Our target was a STAS domain-containing protein from Herbidospora: METAPFLIEIENPEPGTTRLTLSGDFDYTTSGDLAAMTPTLVSHGLMMLEVDLTGVTFIDSSGLATLIHLYHAAEEHPAEMRFVGMTPYIAHLFEVTALDQVFNLPTSAA

We started from this 91-residue minibinder: SSLKEKYKKEIKDIAEIMLKQTKSFSPKARDIFSKLIKYLVHAVYEGDDEAADATLSLLIKLAKKLPEKQKKQLMPQLKKTAKVFEKLKKQ

The site was largely helical. Helix 2 of the binder lay against target T97, A98 and Q101, while helix 3 met S62, A65, I68, H72, E75 and V102. Every structure here was computed, and every effect on binding was judged from those models rather than measured. Each mutant was built on the baseline, the best design so far, and compared with it.

We began with I32Y, in binder helix 2. Per the model, binding moved sharply downward. The isoleucine had rested against target Q101, and the mutant could not be placed reliably, perhaps because the ring needed too much room.

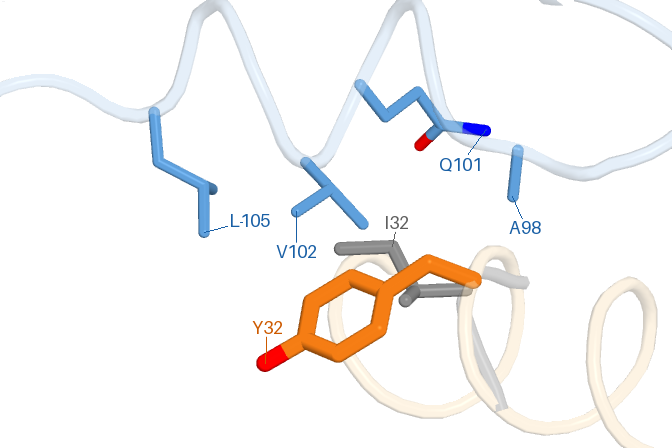
I32Y is laid onto the baseline pose, with the old side chain gray, the new one orange, and target A98, Q101, V102 and L105 blue. Each close-up shows one of several predicted models, with close polar atoms joined by dashes; the discussion ignores those that don't recur across predictions.

Predicted affinity after L58I, in binder helix 3, stood below that of the baseline. Leucine had lain against target H72 and V102, and the mutant's pose was uncertain. Isoleucine is the same size but branches nearer the backbone, so shape probably mattered.

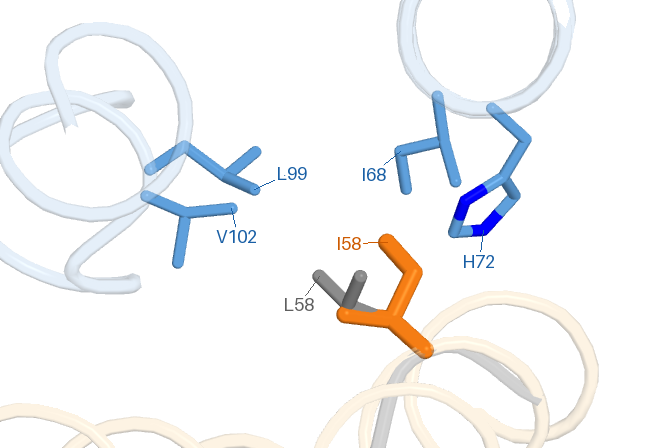
L58I is overlaid on the baseline pose beside target I68, H72, L99 and V102.

It seemed that L58H left predicted affinity far lower. No dependable complex emerged, and a polar ring may have been a poor substitute for leucine against the hydrophobic target V102.

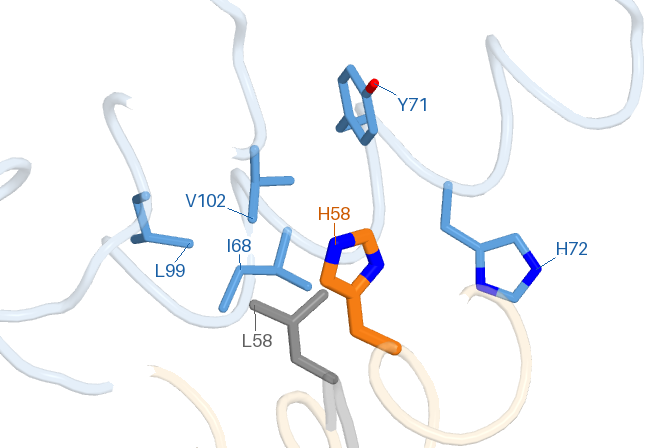
L58H is shown with target I68, Y71, H72, L99 and V102.

After Y39F, in binder helix 2, modelled binding moved upward. Tyrosine had contacted target T97; phenylalanine also reached S61 and L64, and binder A51 gained contact with target S61. Dropping the hydroxyl, which is costly to bury without a partner, probably let the ring settle closer. This became the baseline.

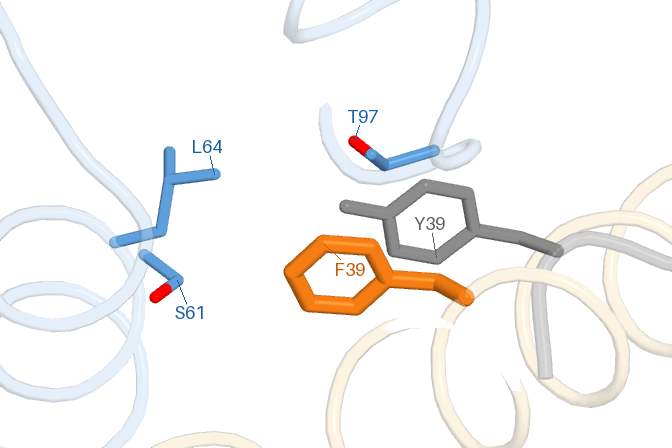
Y39F is shown with target S61, L64 and T97.

Computed affinity after K35F stood far below the new baseline's. This helix 2 lysine had hydrogen-bonded to the backbone of target E95 while lying along V96, T97 and A98. Phenylalanine cannot donate that bond, which may be why the mutant found no convincing fit.

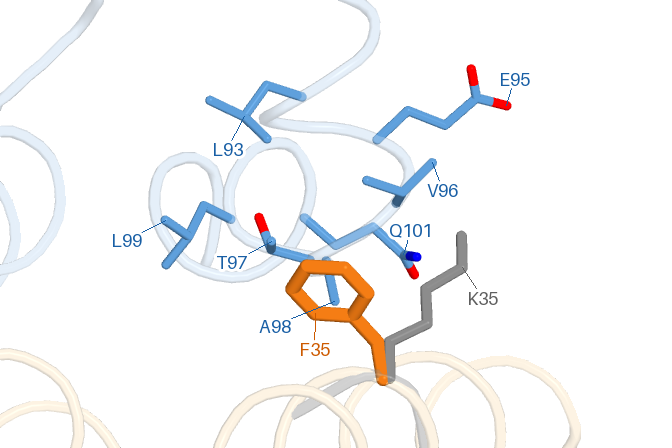
K35F is laid onto the baseline pose near target E95, V96, T97 and A98.

I32T appeared to leave predicted affinity lower. Isoleucine had sat against target A98 and Q101, whereas threonine only grazed them. The smaller, more polar side chain presumably buried less hydrophobic surface.

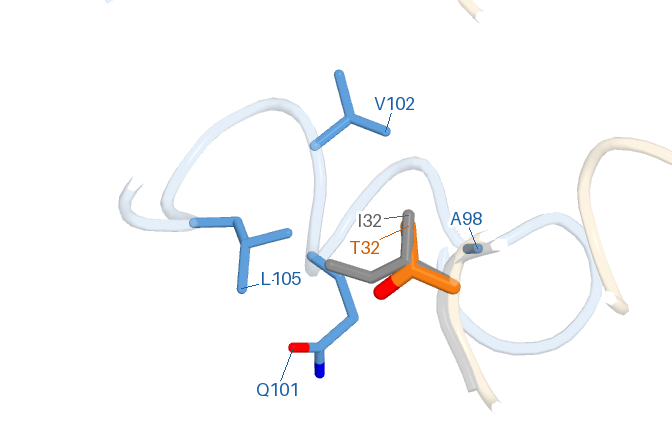
I32T is shown with target A98, Q101, V102 and L105.

With F39S, the model had binding falling steeply. The ring had spanned target S61, L64 and T97, and without it the binder's placement was doubtful. A short, polar serine was unlikely to fill that space.

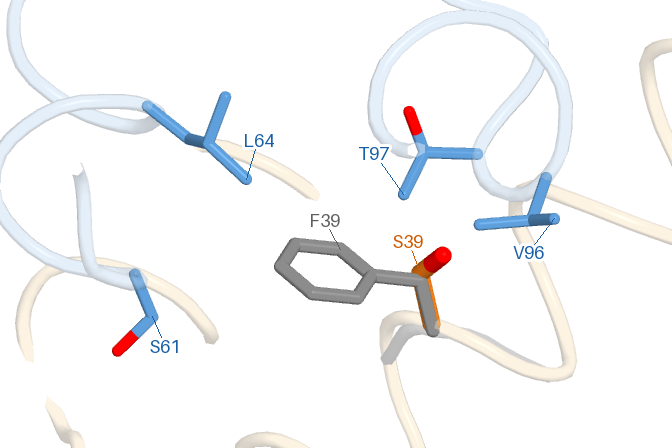
F39S is overlaid on the baseline pose beside target S61, L64, V96 and T97.

Expected affinity after A43V, further along binder helix 2, stood above the baseline's. Alanine had made no consistent contact with the target, and valine only brushed its S61. So light a touch hardly explained the gain, though valine may have improved local packing. The replacement was carried forward.

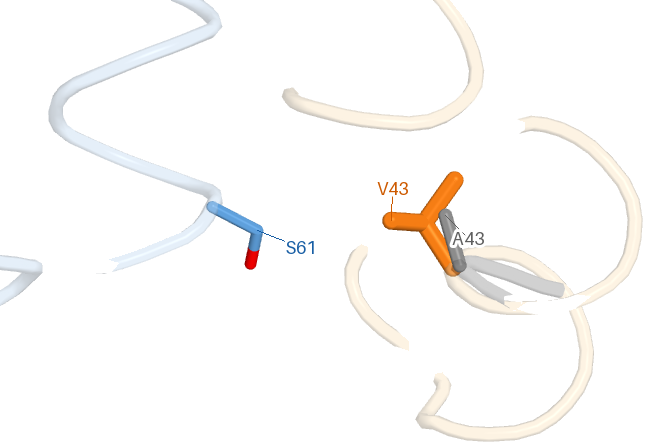
A43V is shown with target S61.

K65Y, in binder helix 3, seemed to leave modelled affinity much lower. Lysine had formed a salt bridge with target E75, and the mutant had no trustworthy pose. Losing the positive charge opposite that acid was a likely cause.

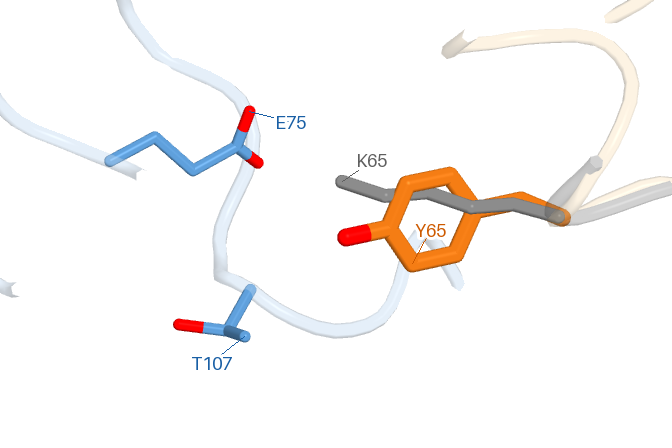
K65Y is laid onto the baseline pose near target E75 and T107.

Per the model, F39G sent binding far downward. Phenylalanine had been resting on target L64 and T97, and the glycine mutant could not be positioned with confidence. Removing the side chain probably left a gap, and glycine may also have loosened the helix.

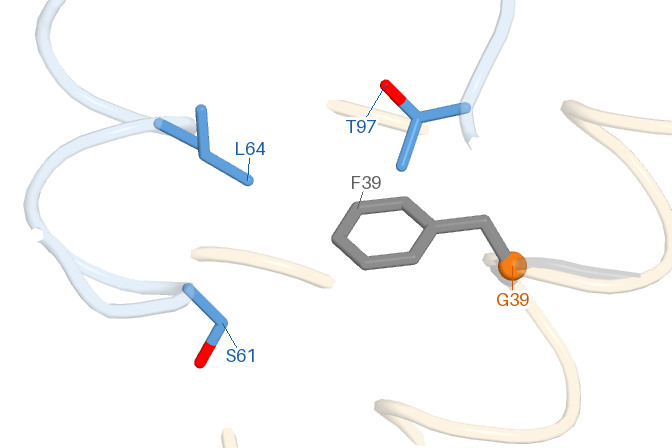
F39G is overlaid on the baseline pose beside target S61, L64 and T97.

Predicted affinity after H42M stood about level with the baseline's. Neither side chain at this helix 2 position kept steady contact with the target, which fitted the outcome. Histidine stayed.

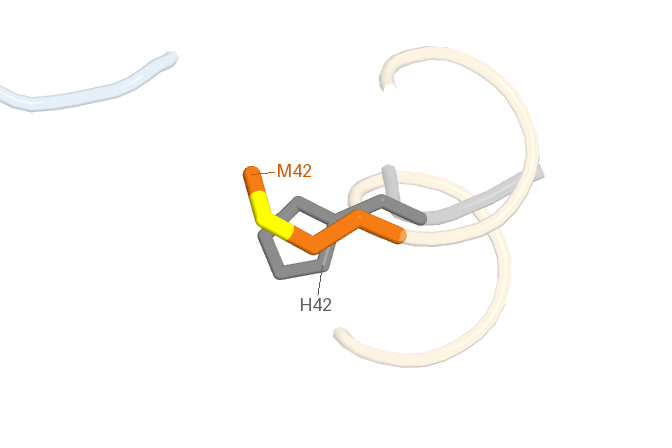
H42M is shown with no target residue close enough to draw.

It seemed that L58F left computed affinity far lower. In this baseline, leucine nestled against target I68 and V102; with phenylalanine, the binding arrangement was unresolved. The ring was hydrophobic, but perhaps too broad and rigid for the spot.

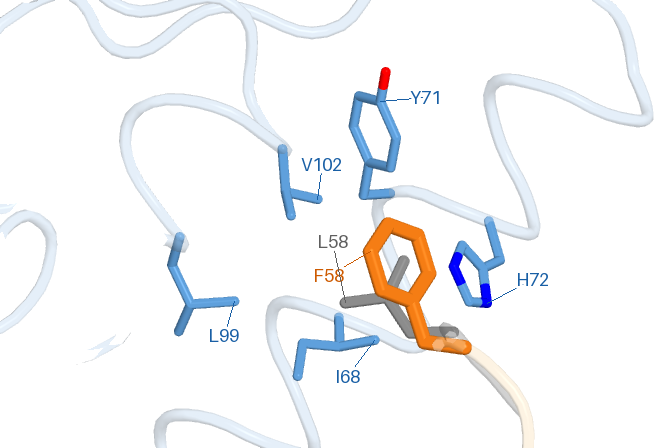
L58F is shown with target I68, Y71, H72, L99 and V102.

After L58M, modelled binding moved downward. Methionine kept leucine's contacts with target I68 and V102 and extended to Y71 and H72, so the contacts alone did not explain the loss. Its flexible chain may have fitted less snugly, or cost more to hold still.

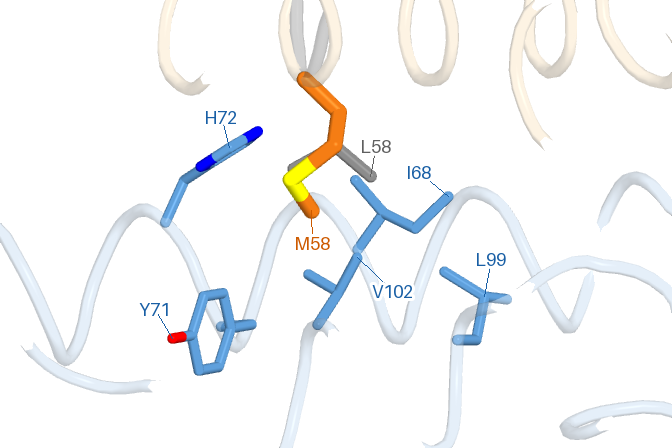
L58M is shown with target I68, Y71, H72, L99 and V102.

Computed affinity after T55V, in binder helix 3, stood above the baseline's. Both side chains only skimmed target I68, but hydrogen bonds appeared elsewhere, from binder E46 to target S61 and from binder K61 to target H72. Trading a hydroxyl for a methyl beside an isoleucine may have helped the binder seat itself. This mutant became the baseline.

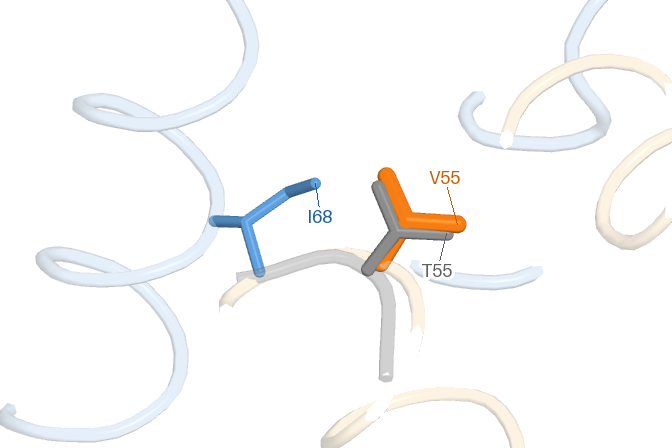
T55V is shown with target I68.

K35L appeared to leave predicted affinity far lower. Lysine had run along target E95 through A98, bonding to the E95 backbone, and the mutant gave no reliable complex. Leucine, like phenylalanine, offered hydrophobic surface without an amino group, suggesting that lysine's tip mattered.

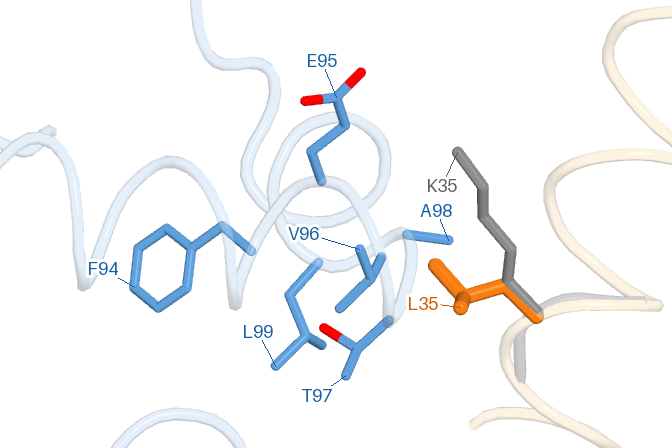
K35L is laid onto the baseline pose near target F94 through L99.

With D48N, in the binder loop between helices 2 and 3, the model had binding rising. Aspartate had hydrogen-bonded to target S61 and S62, while asparagine bonded only to S62, so added bonding was not the explanation. A neutral amide may have been easier to withdraw from water than a charged carboxylate. The replacement was kept.

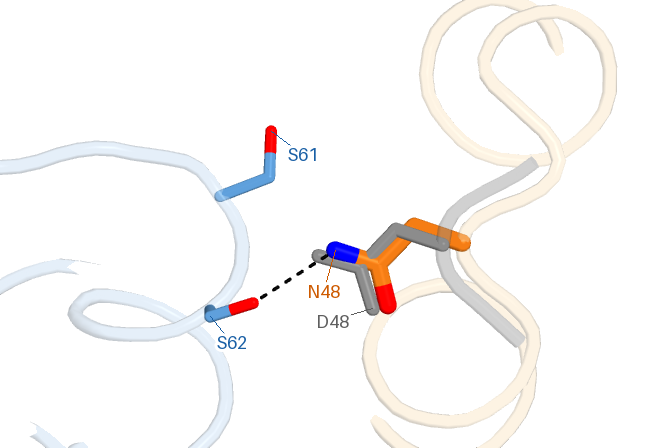
D48N is shown with target S61 and S62.

Expected affinity after D31A, in binder helix 2, stood roughly level with the baseline's. A hydrogen bond to target Q101 gave way to a glancing contact with target A98. That bond may have been worth little, or alanine's preference for helices made up for it. Aspartate remained.

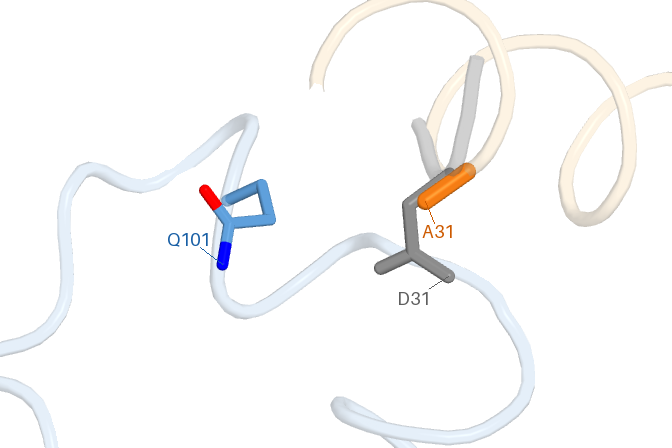
D31A is shown with target Q101.

The best design overall carried Y39F+A43V+D48N+T55V. Its interface was modelled with confidence, and it was predicted to bind far better than the start. Here is its sequence: SSLKEKYKKEIKDIAEIMLKQTKSFSPKARDIFSKLIKFLVHVVYEGNDEAADAVLSLLIKLAKKLPEKQKKQLMPQLKKTAKVFEKLKKQ

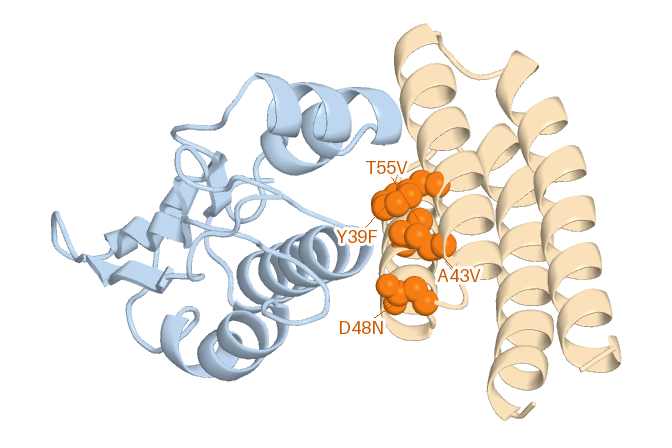
The final complex is shown with the target pale blue, the binder pale orange, and side chains that differ from the start as orange spheres.

So what did this target want from a binder? The predictions favored a closely fitted hydrophobic centre: binder F39 against target L64 and T97, binder L58 against target I68, H72 and V102, and binder I32 against target A98 and Q101. Around it, they favored lysines, with binder K35 reaching the backbone of target E95 and binder K65 pairing with target E75. Binder K61 also formed salt bridges with target E75 and E76, and the binder's small A51 and A54 sat against the target, although those positions were never varied.

Toward the margins, the predictions preferred valine at binder positions 43 and 55 and a neutral hydrogen-bonding amide at 48, and were indifferent to the replacements tried at 31 and 42. They argued against shrinking the ring at 39 or giving it a hydroxyl, against a larger ring or a smaller polar group at 32, against the uncharged substitutes at 35 and 65, and against every alternative tried for leucine at 58, even its closest relatives.